Side-chain replacements in a minibinder against a phage tail assembly protein

The target is a phage tail assembly protein from Pseudomonadota.

Target sequence: MTSPAEIAAVTSNGPRTETVSLVEPIVRGETTIPSITIRKPRGGELRDLNLQDVAASNVAALLKVIPRISNPPLTDDEADMLDPADLMEIGGIIRGFFMTAAERQAIAMLIAEHQPKS

Starting binder sequence: SEAEKRFKRLLQKYLYLFLELLLEKGGNLMFVSFEDFKEKVKENSPEKVSEEMYLVFFTIIMTAIDIYIKQNGGLDEEDIREIMEKVKKSM

Folding the sequences together gives this model.
């Protein structure tokens, strides 16, 4: 059975930020950025972007939105250097920001139905 | 309700098709795009769905798989096939 904490995390209203530990830290001069915090995009941060592309984890859309919503703010060149695994994780975080309660409930149902028995 | 039952049926069918596509991509989730998913579903499911709903199903399935991977340490080809068989039996 899926633990109550795991179900609650899926079915709750999502947090407004999430932190990613980067598989490949970003080099910035003499320092590195080992993690970034991604916040929920607002309308201005989605300017010139198709919301469906962002929600679907379209790479070009992700590379454009990440500099606008990361802390520390990445440059476009720094976003271009993100490892594909980090891009995929960030895309999932952003996708989670846009989920409705009904969608979260459907996710919880799928997880409960397909848990391997350990 | 009938709408809820239809949604659950489509979700299971679309999960099956997503996992089939995932196997075609060598089990690597990074190579499964929304456009590939939408094309796979349109070619293999005759039931009409509004254009907005493909993204809804995609986001639900992708997120469920992300969580499965985190909870189970991965999703290998054997896992994918087991889930597909379970879904197929329920359809």
């Amino acid at each position: 059975m899926t633990s109550p904490a795991e179900i609650a995390a899926v079915t709750s209203n999502g947090p407004r930020t999430e932190t990613v530990s980067l598989v490949e830290p970003i080099v910035r001069g003499e320092t590195t950025i080992p993690s970034i915090t991604i916040r929920k995009p607002r309308g201005g941060e989605l300017r010139d972007l198709n919301l469906q592309d962002v929600a679907a984890s379209n790479v070009a859309a992700l590379l454009k939105v990440i500099p606008r919503i990361s802390n520390p703010p990445l440059t476009d060149d720094e976003a271009d250097m993100l490892d594909p695994a980090d891009l995929m994780e960030i895309g999932g975080i952003i996708r989670g920001f846009f989920m409705t309660a009904a969608e979260r409930q459907a996710i919880a149902m799928l997880i409960a139905e397909h848990q391997p028995k350990s | 309700s009938e709408a809820e039952k239809r949604f659950k049926r489509l979700l299971q069918k679309y999960l099956y098709l997503f996992l089939e596509l995932l196997l075609e991509k060598g089990g690597n989730l990074m190579f499964v795009s929304f456009e590939d998913f939408k094309e796979k579903v349109k070619e293999n499911s005759p039931e009409k769905v509004s254009e907005e709903m493909y993204l809804v199903f995609f986001t639900i399935i992708m997120t469920a798989i992300d969580i499965y991977i985190k909870q189970n340490g991965g999703l290998d080809e054997e896992d994918i096939r087991e889930i597909m068989e379970k879904v197929k039996k329920s359809m």

All structures and outcomes described here are computed predictions, and none is an experimental measurement.

The first design makes the binder replacements Q12M and F34I. Gln12, in helix 1, hydrogen-bonds to target Glu113, and Phe34, in helix 2, rests on target Ala56. Computed binding goes down. Ile34 still meets Ala56, but Met12 shifts to target Leu110, and binder Leu15 and Lys86 lose contacts with target His114 and Glu113. The loss of hydrogen bonding to Glu113 is a plausible cause, and the starting binder remains the parent sequence.

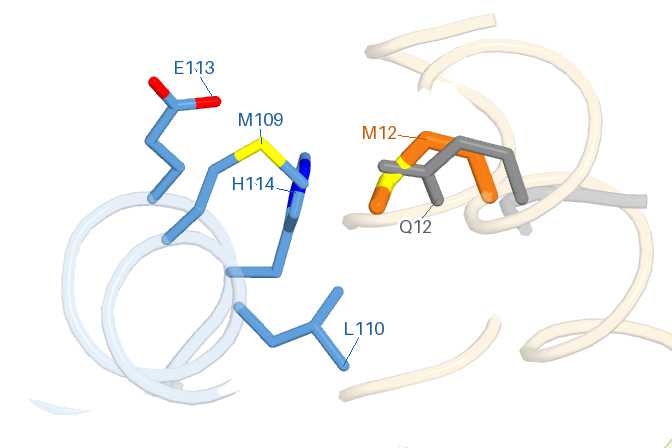
Q12M is shown near target Leu110 and Glu113, with the old side chain gray, the new one orange and target residues blue. Only one of the repeated predictions is pictured each time, with dashes for its possible hydrogen bonds; the discussion ignores those that don't recur across predictions.

The next design pairs L11E with I67F. Leu11, in helix 1, lies against target Leu110, and Ile67, in helix 3, against target Val10 and Ile111. Predicted affinity is far lower, and the binder cannot be placed reliably. Either a charge or a bulky ring could disturb these nonpolar contacts.

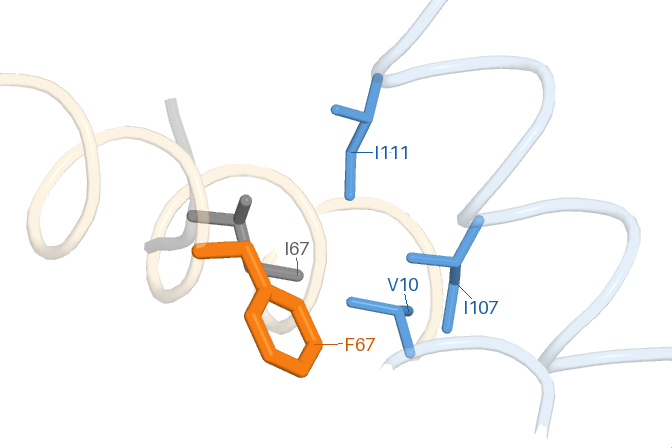
I67F is shown with target Val10, Ile107 and Ile111.

Q12H and D66Q alter the hydrogen-bond partner of target Glu113 and a helix 3 aspartate that forms a salt bridge with target Arg95. This design is predicted to bind better and becomes the parent sequence. His12 keeps the bond to Glu113, while Gln66 hydrogen-bonds to both Arg95 and the backbone of target Met88. An amide can donate as well as accept hydrogen bonds, which may explain the gain, although neither replacement is tested alone.

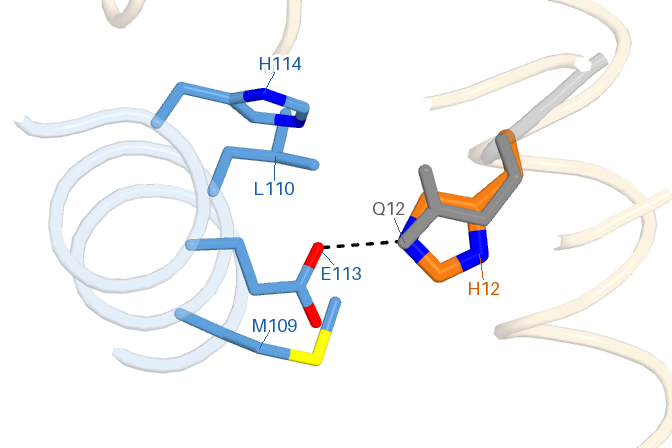
Q12H appears beside target Met109, Leu110, Glu113 and His114.

T63S comes with I83M. Thr63, in helix 3, hydrogen-bonds to target Arg95 and touches target Met99 and Ile107; Ile83, in helix 4, contacts target His114. Computed binding goes up, and both replacements are carried forward. Ser63 retains Arg95 and Ile107, Met83 retains His114, and binder Thr59 and Met62 gain contacts with target Ala55 and Met88, respectively. Helix 3 may now sit more closely against the target.

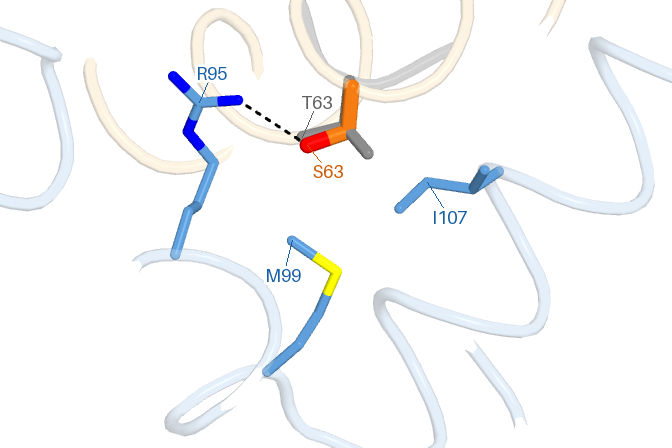
T63S is drawn among target Arg95, Met99 and Ile107.

Another design combines L11I, opposite target Leu110, with I60S, I67V and K70R in helix 3. Ile60 fits among target Glu103, Ala106 and Ile107, Ile67 meets target Ile111, and Lys70 forms a salt bridge with target Glu89. It scores far below the parent sequence and yields no dependable model of the complex. Removing nonpolar bulk at positions 60 and 67 is one possible cause.

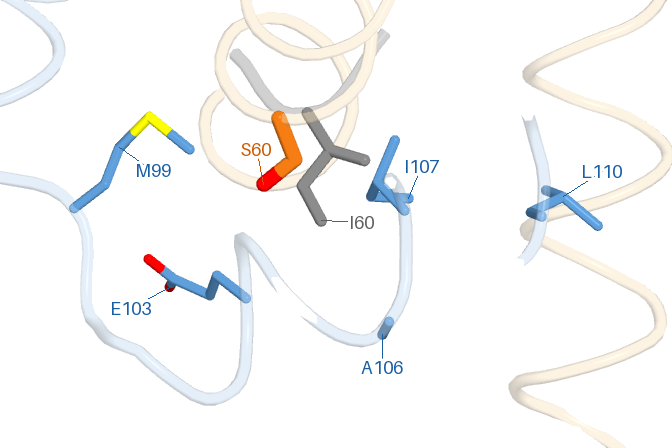
I60S faces target Glu103, Ala106 and Ile107.

L21I in helix 1 and S90K in helix 4 replace residues with no consistent target contact. Predicted affinity is essentially unchanged, and neither is kept. Lys90 reaches target Glu113, while binder Met62 loses target Met88, so the effects may cancel.

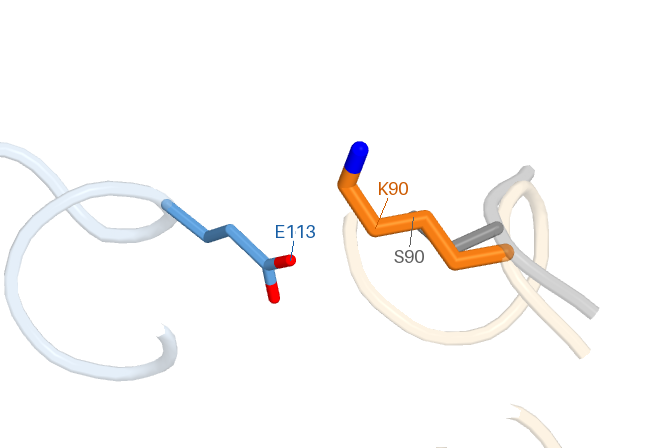
S90K is shown next to target Glu113.

L11A and K70Y change the leucine on target Leu110 and the lysine paired with target Glu89. Computed binding goes down sharply. Neither new residue holds a target contact, and target His114 gains binder Leu15 but loses binder Lys86. Alanine is probably too short to reach Leu110, and tyrosine lacks the charge for a salt bridge.

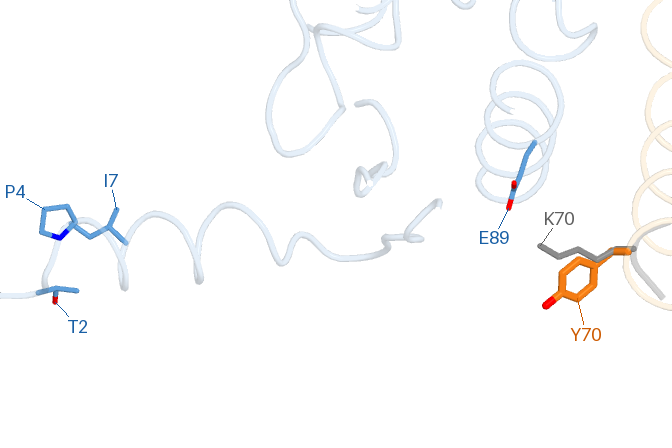
K70Y appears with target Thr2, Pro4, Ile7 and Glu89.

M30Q and Q66I affect a loop methionine that covers target Pro84 and Met88, and the glutamine bonded to target Met88 and Arg95. The design is predicted to bind much worse, and its placement is uncertain. Each replacement plausibly mismatches its site, since one brings an amide to a nonpolar patch and the other removes side-chain hydrogen bonding.

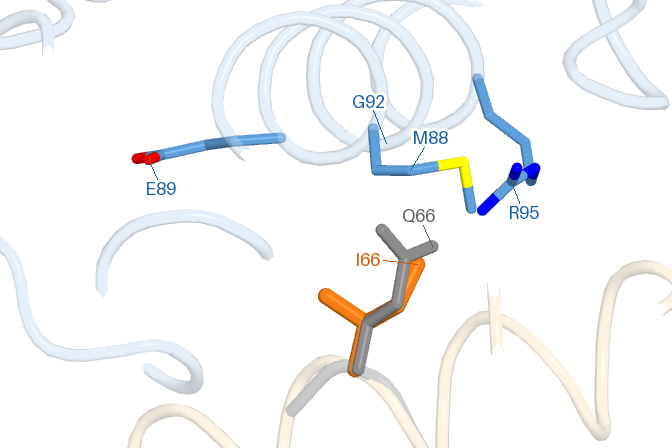
Q66I, overlaid on the earlier design's pose, is shown with target Met88, Glu89, Gly92 and Arg95.

M30T changes the same loop residue on target Pro84 and Met88, while K86E replaces a helix 4 lysine lying against target His114. Predicted affinity is lower. Thr30 keeps both partners and Glu86 hydrogen-bonds to His114, but binder Thr59 loses target Ala55. Threonine may cover the patch less fully, or the new negative charge may be unfavorable near target Glu113.

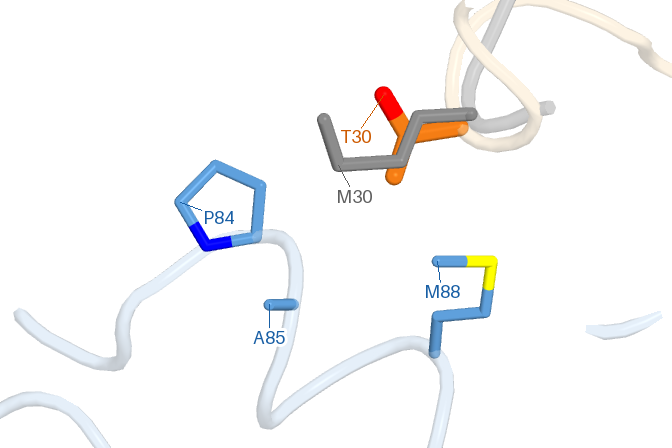
M30T sits beside target Pro84, Ala85 and Met88.

L29M, A64V, Q71M and V87L are made together. Loop residue Leu29 grazes target Met88, and Val87 in helix 4 grazes target His114. In helix 3, Ala64 contacts target Leu110 and Gln71 hydrogen-bonds to target Gln115. The design scores level with the parent sequence and is not adopted. Met29 and Leu87 engage their partners more fully, Val64 adds target Ile107, and Met71 meets target Ile111 and Pro116. These gains may be offset by losing the Gln115 bond and the contacts of binder Met62 with target Met88 and Arg95.

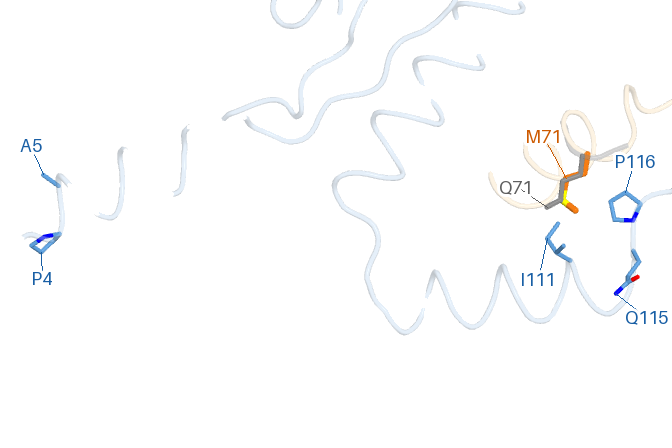
Q71M is drawn with target Ile111, Gln115 and Pro116.

L11I and L15M both lie in helix 1, where Leu11 rests on target Leu110 and Leu15 only brushes target Leu110 and His114. Computed binding holds steady, and the parent sequence stays. Ile11 preserves its contact, and Met15 lies against both target residues without evident benefit. This tolerance suggests that L11I was not the main problem in the earlier design containing I60S.

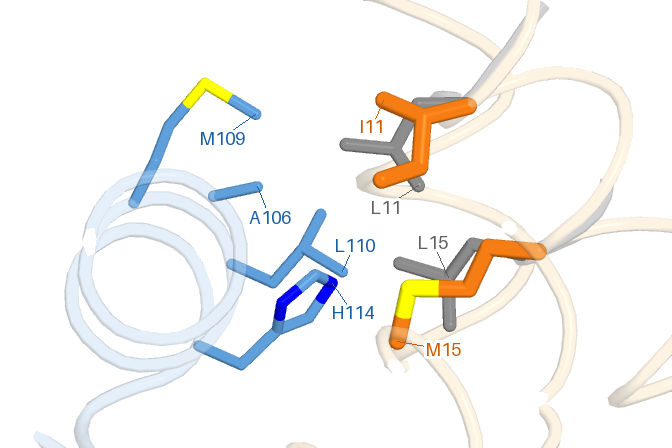
L11I and L15M face target Ala106, Met109, Leu110 and His114.

K70A and V87F replace the salt-bridge partner of target Glu89 and the valine at the edge of target His114. The result scores below the parent sequence. Ala70 touches target Thr2, and Phe87 settles on His114, while binder Lys86 moves from that histidine to the backbone of target Glu113. As with K70Y, the missing salt bridge is a likely contributor.

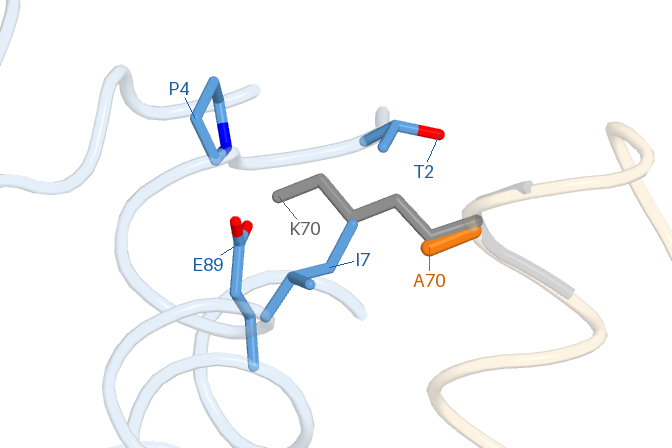
K70A is shown near target Thr2 and Glu89.

L15A accompanies F58L. Leu15 makes marginal contact with target Leu110 and His114, and Phe58, in helix 3, covers target Ala56. Predicted affinity is about the same, and neither is retained. Ala15 has no lasting contact and Leu58 spans target Ala55 and Ala56, with mixed gains and losses elsewhere. Neither the leucine at 15 nor the ring at 58 appears essential.

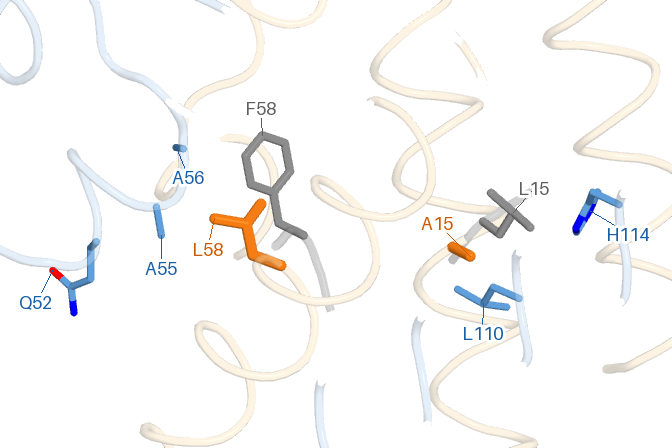
F58L and L15A appear with target Ala55, Ala56, Leu110 and His114.

The next design joins the loop replacements M30L and S33T with M62L and S90K. Met30 contacts target Pro84 and Met88, Met62 in helix 3 contacts target Met88 and Arg95, and neither serine has a regular partner. It is predicted to bind better and becomes the parent sequence. Leu30 keeps both contacts, Leu62 keeps Arg95, Thr33 stays off the interface, and Lys90 lies against target Glu113. Because S90K brought no net gain alongside L21I, a better fit of the leucines may contribute, but the contacts do not establish the cause.

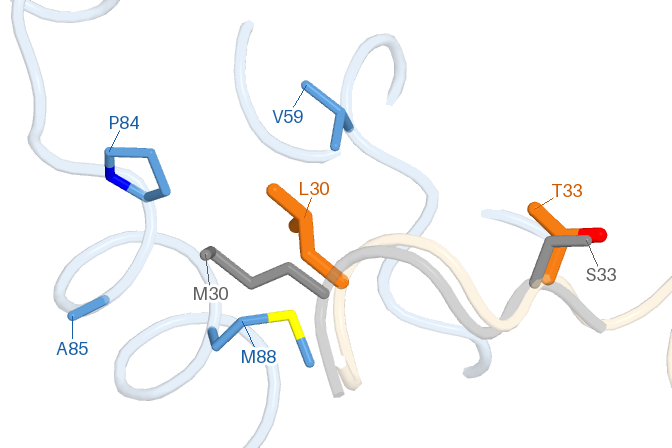
M30L and S33T are drawn with target Val59, Pro84, Ala85 and Met88.

K8R, L29I, Q66S and M83L follow. Lys8, in helix 1, touches target Met109, Leu29 now rests on target Met88, Gln66 bonds to target Met88 and Arg95, and Met83 meets target His114. Computed binding goes down. Arg8 adds a salt bridge to target Glu113 and Leu83 keeps His114, but Ile29 and Ser66 hardly reach their partners, and binder Leu30 loses Met88. A looser hold around Met88 and Arg95 probably outweighs the gains.

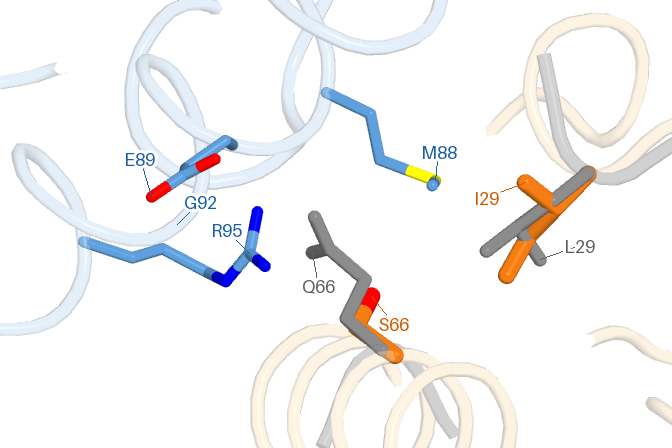
Q66S and L29I are shown near target Met88 and Arg95.

L11T and K86Y are combined with L55D and Y68S in helix 3. Leu11, Lys86 and Leu55 contact target Leu110, His114 and Gln52, respectively, while Tyr68 skims target Ile111 and His114. Predicted affinity is much lower. Thr11, Tyr86 and Asp55 keep those partners, Tyr86 also bonds to the backbone of target Glu113, and Ser68 disengages. Binder Phe7, Lys8 and His12 lose packing against target Ala106, Met109 and Glu113, although Lys8 gains a salt bridge to Glu113. A smaller, more polar residue at 11 may unsettle helix 1, but the other replacements could also contribute.

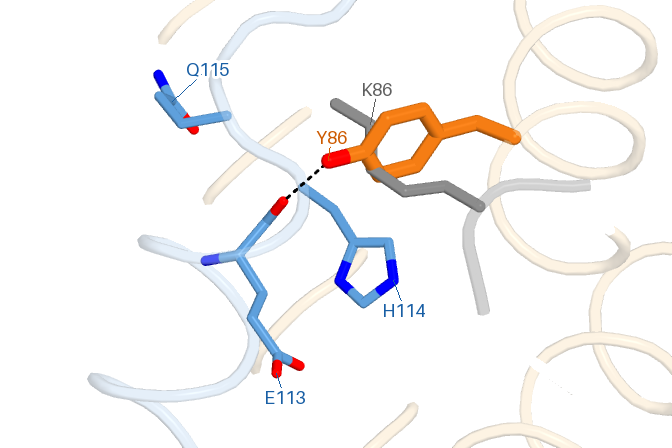
K86Y appears beside target Glu113, His114 and Gln115.

A3E and Y68L change a helix 1 alanine outside the interface and the tyrosine lightly touching target Ile111 and His114. The design scores on a par with the parent sequence, which is retained. Glu3 finds no stable partner, and Leu68 makes fuller contact with both target residues. The contacts do not explain why this brings no gain.

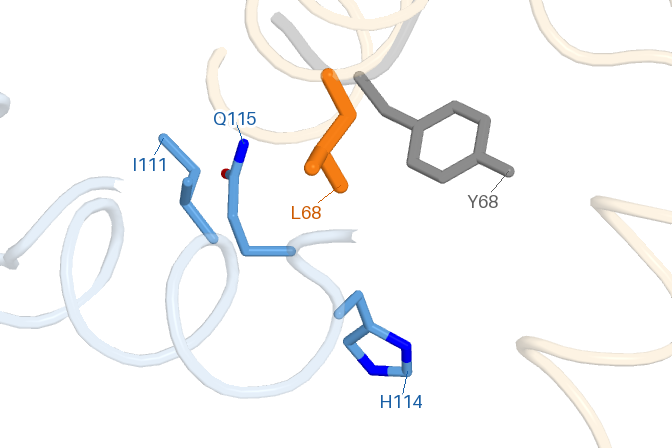
Y68L is drawn with target Ile111, His114 and Gln115.

The best design overall carries Q12H, M30L, S33T, M62L, T63S, D66Q, I83M and S90K, and is predicted to bind far better than the starting binder, with a confidently modelled interface.

Final binder sequence: SEAEKRFKRLLHKYLYLFLELLLEKGGNLLFVTFEDFKEKVKENSPEKVSEEMYLVFFTIILSAIQIYIKQNGGLDEEDIREMMEKVKKKM

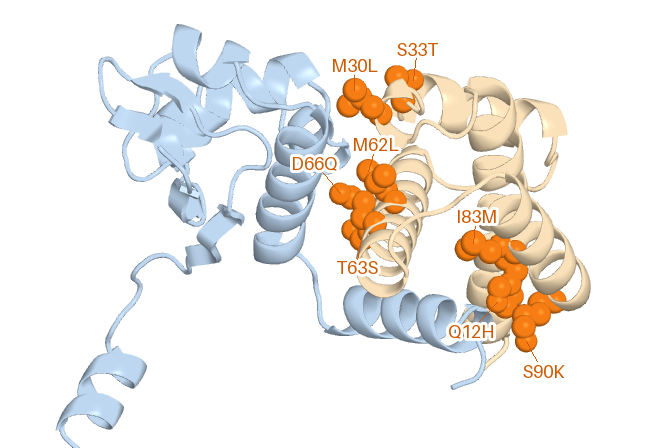
The final complex is shown with the target pale blue, the binder pale orange and the side chains that differ from the start as orange spheres.

The predictions favor a nonpolar binder face against target Ala106, Ile107, Leu110 and Ile111, supplied by Phe7, leucine or isoleucine at 11, Ile60, Ala64 and Ile67. Binder Leu29 and Leu30 cover a second patch at target Pro84 and Met88, and phenylalanine or leucine at 58 covers target Ala56. The favored polar contacts join binder Gln66 to target Arg95 and the Met88 backbone, Ser63 to target Arg95, Lys70 to target Glu89, and His12 to target Glu113. Long side chains at binder positions 83, 86 and 90 lie against target His114 and Glu113.

Since every design changes several residues, preferences at single positions remain inferences. With that limit, the predictions argue against small or polar residues at binder position 11, polar residues at 30 and 60, resizing Ile67, and removing the amide at 66 or the positive charge at 70. They favor preserving these contacts over adding packing at positions 15, 68 and 87, which brings no computed gain in the combinations tried.